Student: The target is adenylate kinase from Pseudomonadota, with this sequence: MSKRIYISGASGAGVSTLGAALADSLQVPHFDVDDYYWCPTDPPFEQSRPPEERLLLLKRALADLPWVLSGSLDDWGAELIQRADLVVFIDTPTLLRLERLRSRELQRYGQRILLGGDMHANHQKFLAWAESYETGSRAGRSRPRHELWLKHLTKPTLRLNGEMTVAELLMNVLTAIPDLHHQKSTRA

The starting binder is: DFFDEHFRFSDEDEYREFRELFLKVREYRRNEDELSPGERRDKKRALRKFARLYLKHKRRFAR

Backbone model:
């Protein structure tokens, strides 16, 4: 049976990392929403695609495949969430998310995010936006929006503490997939 | 199966333990609302051990 798993959480929660590990373990494609959300510019993260374009591109990529999809579909991708067999939400404390975001951006962009670099201002705005997740006093994903969405979600849902290691997160997801064992009996 | 296809253990006892930890965590998950505090602690310990075995095994197959 096809496996279609959607992984969501705040920026810096570990959703893409878990997504890659899970897709590798299940041997299904991994799709990162950010690859469809943003126009591929340099510097990156300057211009988002229109919502209808994101949805069209993702629908084509997902096709009729099994998949692991990680990232934010807030406000535009509910149709795709309905196709998932399991929804995973990673809940990671904001302080830890910010530490992870700072570390990842420094590793990836180096001097560009430091004072005097061409990405410094965008980096600072991004961290401020990420920090305000808990209150939601700005556009985009937020704790209040995620909690409301989770409350009304009818799909099977797994909520995980993002302080766990990627291996621990992965094991939690694998033990929540009900038909993993049935493939053993049908293969010669 | 999934385990045989993705994991290759040279130690049969270690492989048996890996599968037993998976089944234990899954059973705890199915009964999550009914777990005693002791069972919740045991689930945590099992998950950590399962994760350590996974990492040990997975690195041996990574390119």
């Amino acid at each position: 049976m096809s496996k279609r798993i959607y992984i969501s959480g705040a920026s810096g929660a570990g959703v893409s990392t878990l997504g890659a590990a899970l897709a590798d373990s299940l041997q299904v494609p991994h799709f990162d929403v950010d690859d469809y959300y943003w126009c591929p510019t340099d510097p990156p993260f300057e211009q988002s695609r229109p919502p209808e374009e994101r949805l069209l591109l993702l629908k084509r990529a997902l096709a009729d495949l099994p998949w692991v999809l990680s990232g934010s579909l807030d406000d535009w991708g509910a149709e795709l969430i309905q196709r998932a067999d399991l929804v995973v939400f990673i809940d990671t404390p904001t302080l830890l998310r910010l530490e992870r975001l700072r570390s990842r951006e420094l590793q990836r962009y180096g001097q560009r995010i430091l004072l005097g670099g061409d990405m410094h201002a965008n980096h600072q705005k991004f961290l401020a936006w990420a920090e305000s997740y808990e209150t939601g006093s700005r556009a985009g994903r937020s704790r209040p929006r995620h909690e409301l969405w989770l409350k009304h979600l009818t799909k099977p849902t797994l909520r995980l503490n993002g302080e766990m290691t990627v291996a621990e997160l992965l094991m939690n997801v694998l033990t929540a997939i009900p038909d993993l064992h049935h493939q053993k009996s049908t293969r010669a | 199966d999934f385990f045989d296809e993705h994991f290759r253990f040279s130690d049969e006892d270690e492989y048996r333990e890996f599968r037993e930890l998976f089944l234990k965590v899954r059973e705890y998950r199915r009964n999550e609302d009914e777990l005693s505090p002791g069972e919740r602690r045991d689930k945590k310990r099992a998950l950590r051990k399962f994760a350590r075995l996974y990492l040990k095994h997975k690195r041996r197959f990574a390119r």

Tutor: Every structure and outcome here is computed by a prediction model, not measured in an assay.

Student: What does K43F+K44R do in the first round?

Tutor: Neither lysine, both on the binder's third helix, has a steady target contact. The predicted effect is positive, and the pair becomes the running best. Phe43 only grazes the target's Asn172, and Arg44 finds no lasting partner, so the contacts don't explain the gain.

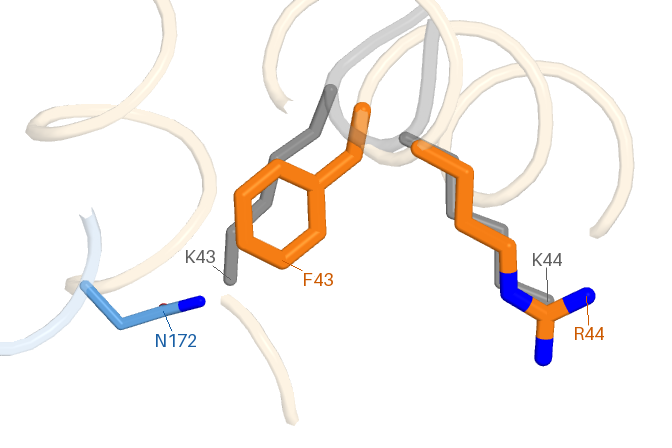
K43F+K44R near the target's Asn172, with old side chains gray, new ones orange and target residues blue. The close-ups each come from a single predicted structure, whose polar contacts are dashed; the text counts only contacts that most of the models share.

Student: What about L23D+F50A?

Tutor: Leu23, on the binder's second helix, makes no steady contact, while Phe50, on the third, rests against the target's Met171. Predicted binding is much stronger, so both mutations are kept. Ala50 still touches Met171, and the binder shifts so that its Phe18 and Phe22 reach that methionine too. Removing a bulky ring may let the helices settle around it. Asp23 stays off the target, but its share can't be separated out.

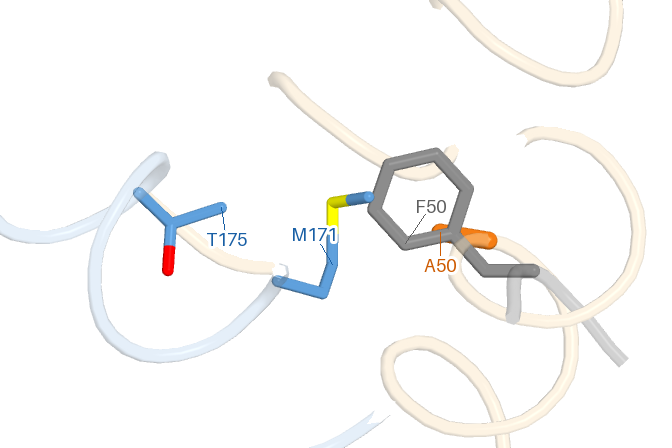
F50A with the target's Met171 and Thr175.

Student: And A50V on its own?

Tutor: Ala50 sits against the target's Met171. Valine is inferior by the score, so alanine stays. Val50 keeps the contact, but the binder's Leu47 loses the target's Glu168. A branched side chain may crowd this spot, and valine also suits a helix less well than alanine.

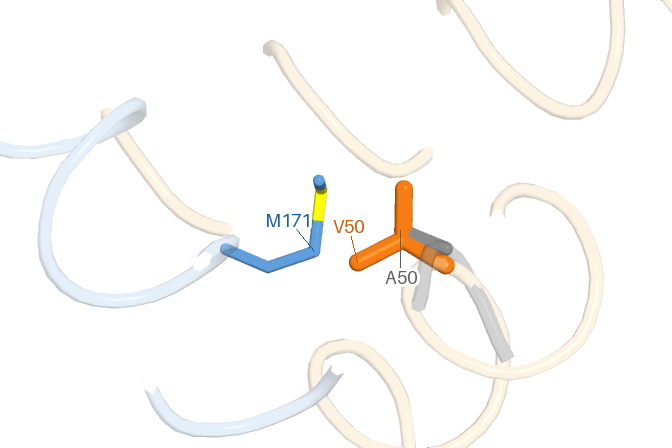
A50V beside the target's Met171.

Student: How does E17L+R29G fare?

Tutor: Both are on the binder's second helix. Glu17 has no steady partner, whereas Arg29 hydrogen-bonds to the target's Asn172 and Thr175 and lies against Ala176. The predicted effect is strongly negative, and the pair is dropped. The model can no longer place the binder with confidence. Losing the arginine's bonds is the likelier cause, though this round doesn't isolate it.

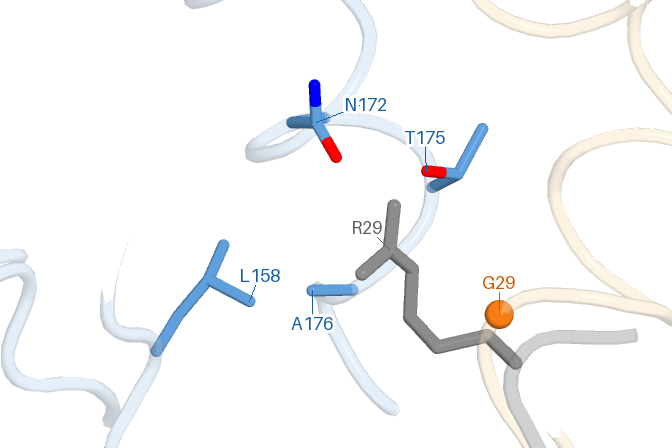
R29G laid onto the earlier pose, with the target's Leu158, Asn172, Thr175 and Ala176.

Student: What happens with L47A+A50V?

Tutor: Leu47, on the binder's third helix, covers the target's Glu168, Met171 and Asn172, and Ala50 touches Met171. Predicted binding is much weaker, and neither mutation is kept. Val50 still meets Met171, but Ala47 falls out of contact and the pose shifts. Since A50V alone costs less, the leucine's reach probably matters.

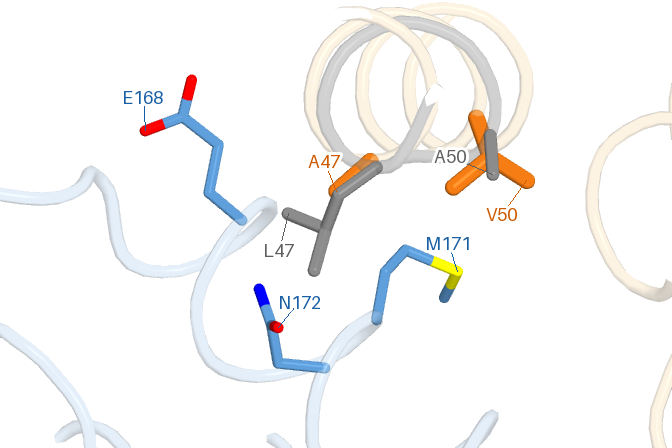
L47A+A50V with the target's Glu168, Met171 and Asn172.

Student: What does R29T do?

Tutor: It replaces the arginine bonded to the target's Asn172 and Thr175. This single mutation is predicted to impair binding severely, so Arg29 remains. No reliable pose emerges. Threonine can form hydrogen bonds, but it is uncharged and probably too short to reach those partners.

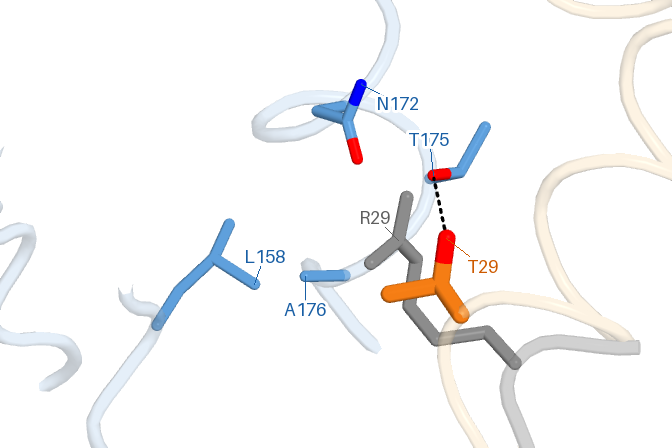
R29T with the target's Leu158, Asn172, Thr175 and Ala176.

Student: And F22M?

Tutor: Phe22, on the binder's second helix, presses on the target's Met171, Leu174 and Thr175. Methionine is superior by the score and joins the running best. It keeps Met171 and Thr175, and as the pose shifts, the binder's Phe3 takes up Leu174 while Phe2 reaches the target's Ile177 and Pro178. A flexible hydrophobic chain may fit better than a rigid ring, letting the first helix find new contacts.

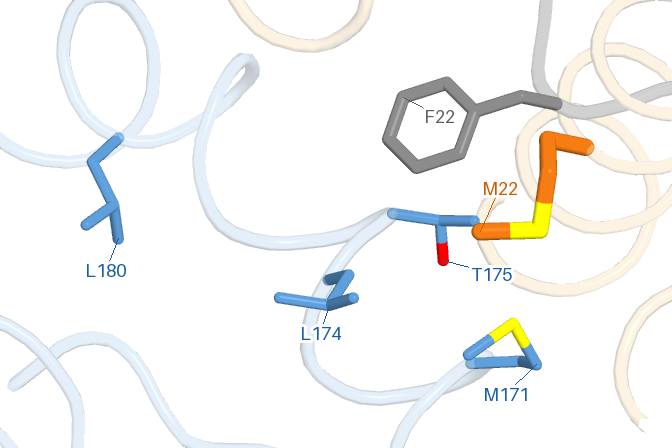
F22M with the target's Met171, Leu174, Thr175 and Leu180.

Student: What comes of F18N+R29K?

Tutor: Phe18 leans on the target's Met171. Arg29 now lies against the target's Leu158 and Ala176, hydrogen-bonds to Thr175 and forms a salt bridge with Asp179. The predicted effect is large and negative, leaving the running best unchanged. In a shifted pose, Asn18 has no steady contact, and Lys29 bonds to Asn172 in place of Thr175 and Asp179. Lysine keeps the charge but lacks arginine's spread of hydrogen-bond donors. Either that or the lost ring could be responsible.

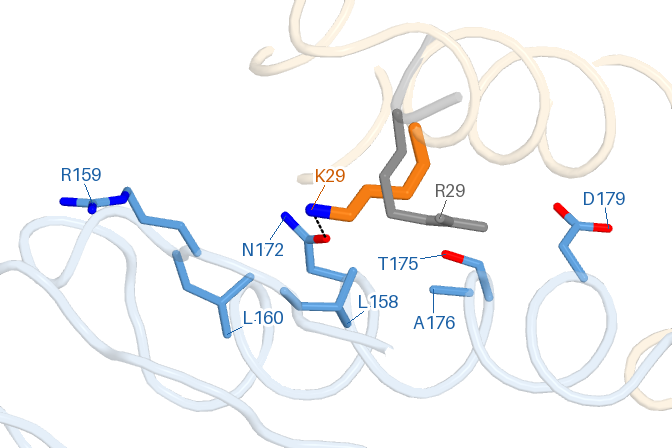
R29K with target residues including Leu158, Asn172, Thr175, Ala176 and Asp179.

Student: How about F2M+F7Y?

Tutor: Both are on the binder's first helix. Phe2 contacts the target's Leu26, Leu174, Ile177 and Pro178, and Phe7 contacts its Ser25 and Leu174. Predicted binding is weaker, so the pair is set aside. Met2 retains only Pro178, and Tyr7 just brushes its two neighbors. The thinner cover over this hydrophobic patch may explain the loss.

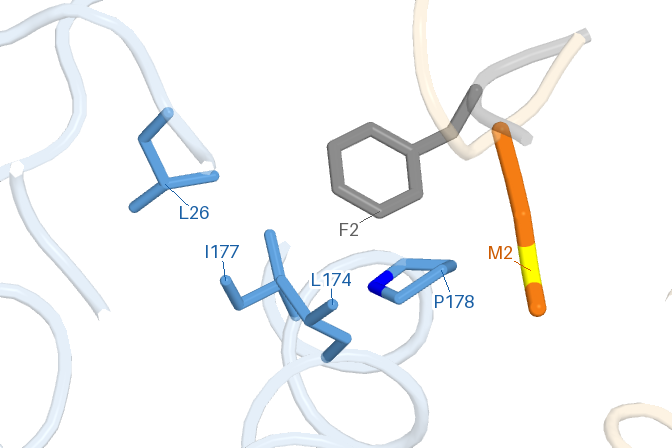
F2M with the target's Leu26, Leu174, Ile177 and Pro178.

Student: And F7Y+R60E?

Tutor: Phe7 lies against the target's Ser25 and Leu174, while Arg60, on the binder's third helix, has no steady contact. The pair is predicted to improve binding and is carried forward. Tyr7 stays on Leu174 and hydrogen-bonds to Ser25, including its backbone, so the added hydroxyl plausibly helps. That points to Met2 as the previous round's problem. Still, Glu60 could contribute without touching the target, and tyrosine is never tried alone.

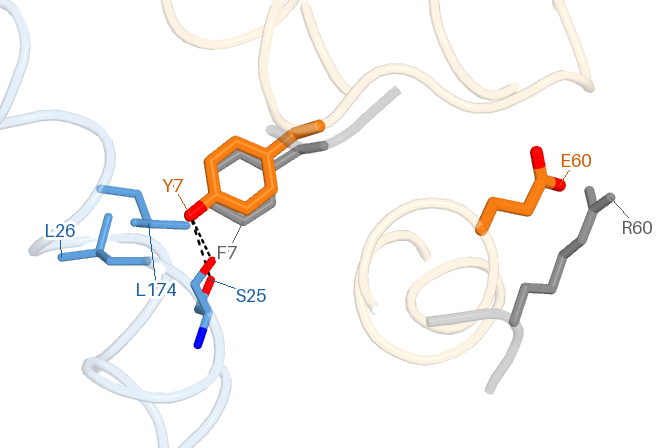
F7Y+R60E, shown with the target's Ser25, Leu26 and Leu174.

Student: What does R29G do by itself?

Tutor: Arg29 still bonds to the target's Thr175 and Asp179 and touches Leu158 and Ala176. Glycine is far inferior by the score and is discarded. Again the binder has no dependable placement, so the earlier loss with E17L+R29G needs no help from Leu17. Glycine removes all the side-chain contacts and may loosen the helix too.

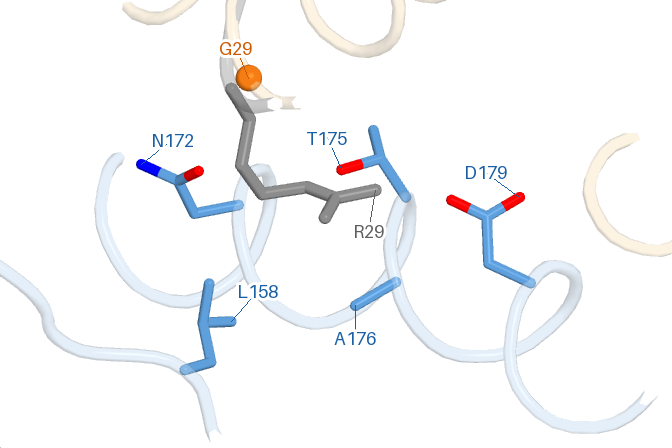
R29G laid onto the earlier pose, with the target's Leu158, Asn172, Thr175, Ala176 and Asp179.

Student: What about R44E+A50L?

Tutor: In the running best, Arg44 rests on the target's Met164, and Ala50 on its Met171. Predicted binding is far weaker, so both stay as they are. Glu44 has no steady contact. Leu50 touches Met171, but the binder's Met22 no longer does. Crowding would fit what phenylalanine and valine suggest at position 50, although reversing the charge at 44, near the target's acidic Glu168, could also hurt.

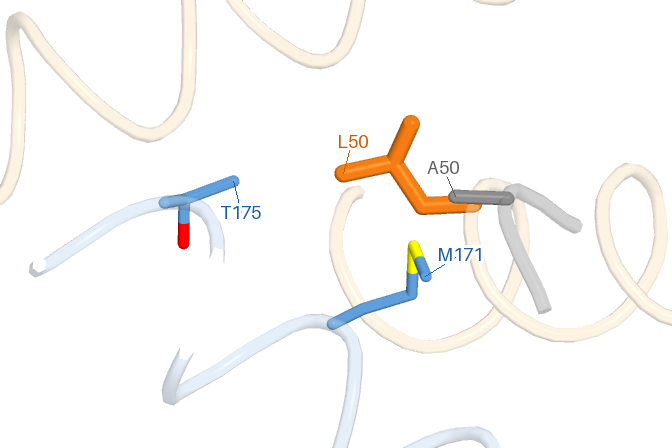
A50L with the target's Met171 and Thr175.

Student: How does Y7L+L47H turn out?

Tutor: Tyr7 bonds to the target's Ser25 and lies on Leu174, while Leu47 contacts its Met164, Glu168 and Asn172. The predicted effect is sharply negative, and the pair goes no further. The binder's position becomes uncertain. Leucine at 7 can't make the hydroxyl's bonds, and histidine at 47 is more polar and differently shaped, so either may be to blame.

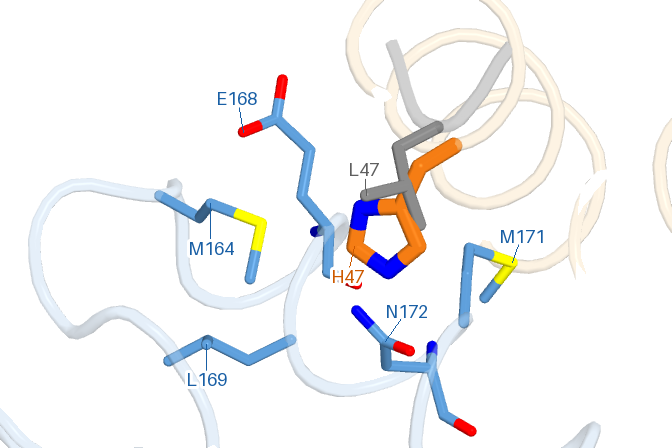
L47H laid onto the earlier pose, with target residues including Met164, Glu168, Met171 and Asn172.

Student: And R26H+R29I?

Tutor: Both binder arginines, on the second helix, contact the target's Thr175 and form salt bridges with its Asp179. The pair is predicted to impair binding greatly, so the arginines remain. The binder adopts a different pose, with His26 at the target's Glu99 and Ser103, and Ile29 at its Leu96, Glu99 and Arg100. Losing both salt bridges probably leaves the original site poorly anchored.

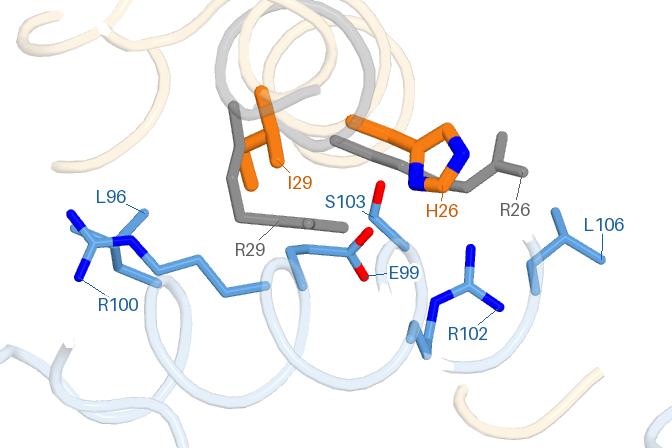
R26H+R29I with the old binder laid onto the new pose, near target residues including Leu96, Glu99, Arg100 and Ser103.

Student: What does F3D+R44I do?

Tutor: Phe3 covers the target's Leu174, and Arg44 its Met164. This variant is much inferior by the score and isn't kept. Neither new residue holds a contact, the pose shifts, and the binder's Phe2 leaves the target's Ile177 and Pro178. A charged aspartate is a poor partner for leucine, and isoleucine may be too short at 44, but their effects can't be separated.

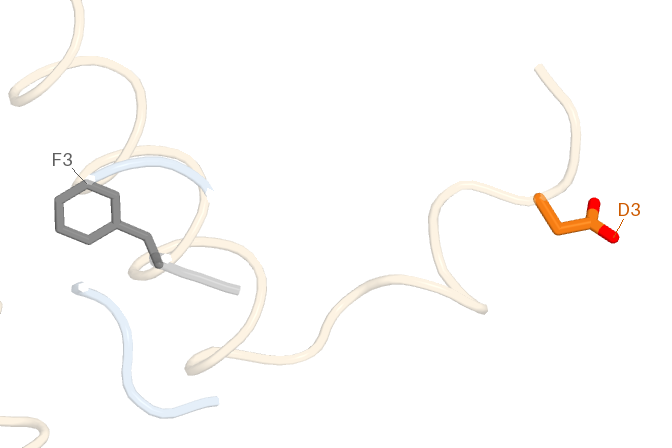
F3D with the old binder laid onto the new pose, and no target residue close enough to draw.

Student: What happens with R26F+Y54Q?

Tutor: Arg26 touches the target's Thr175 and pairs with Asp179. Tyr54, on the binder's third helix, bonds to the target's Ser25 and lies across Leu170 and Met171. Predicted binding is considerably weaker, and both mutations are dropped. In a shifted pose, Phe26 meets the target's Thr175, Pro178 and His181, while Gln54 keeps only Met171. The new ring contacts apparently don't make up for losing a salt bridge and the tyrosine together.

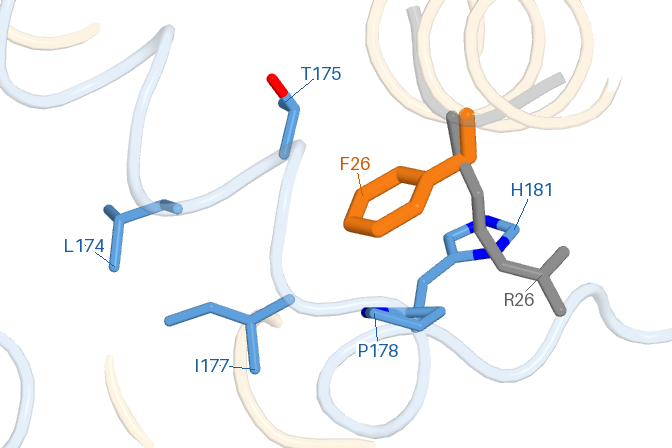
R26F with the old binder laid onto the new pose, near the target's Leu174, Thr175, Ile177, Pro178 and His181.

Student: Which design is best overall?

Tutor: The one from the F7Y+R60E round, carrying F7Y+F22M+L23D+K43F+K44R+F50A+R60E. Its predicted binding is far stronger than the starting binder's, and its interface is modelled with confidence. Its sequence is: DFFDEHYRFSDEDEYREFRELMDKVREYRRNEDELSPGERRDFRRALRKAARLYLKHKREFAR

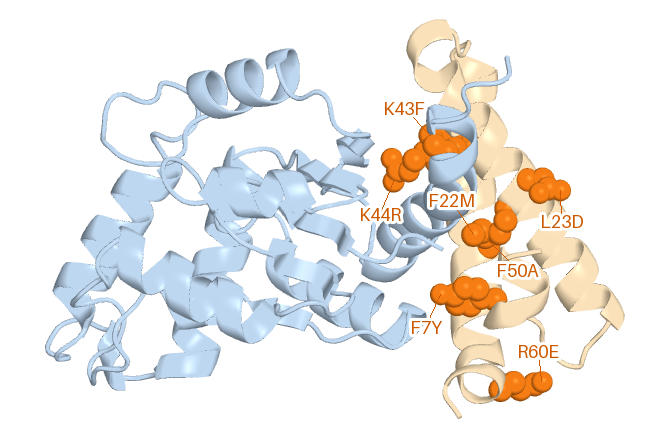
The final complex, with the target pale blue, the binder pale orange and the side chains that differ from the start as orange spheres.

Student: So what does this target want from a binder?

Tutor: The predictions favor a close hydrophobic fit along the target helix bearing Met171, Leu174 and Thr175. Around Met171, that means the binder's Phe18, a flexible Met22, a small Ala50 and the ring of Tyr54. The binder's Leu47 and Arg44 extend the fit toward the target's Met164, while Phe2 and Phe3 cover its Leu174, Ile177 and Pro178.

Polar contacts frame that patch. The best supported is the binder's Arg29, bonded to the target's Thr175 and Asp179, with Arg26 sharing the aspartate. On the other side, the binder's Tyr7 and Tyr54 bond to the target's Ser25, and Lys58 pairs with its Asp24, though that lysine is never varied.

The predictions argue most clearly against replacing Arg29 or enlarging Ala50. They also disfavor shortening Leu47, removing the binder's aromatic rings at 2, 3, 7, 18 and 54, or giving up Arg26 or Arg44, but that evidence comes from paired mutations and is less certain.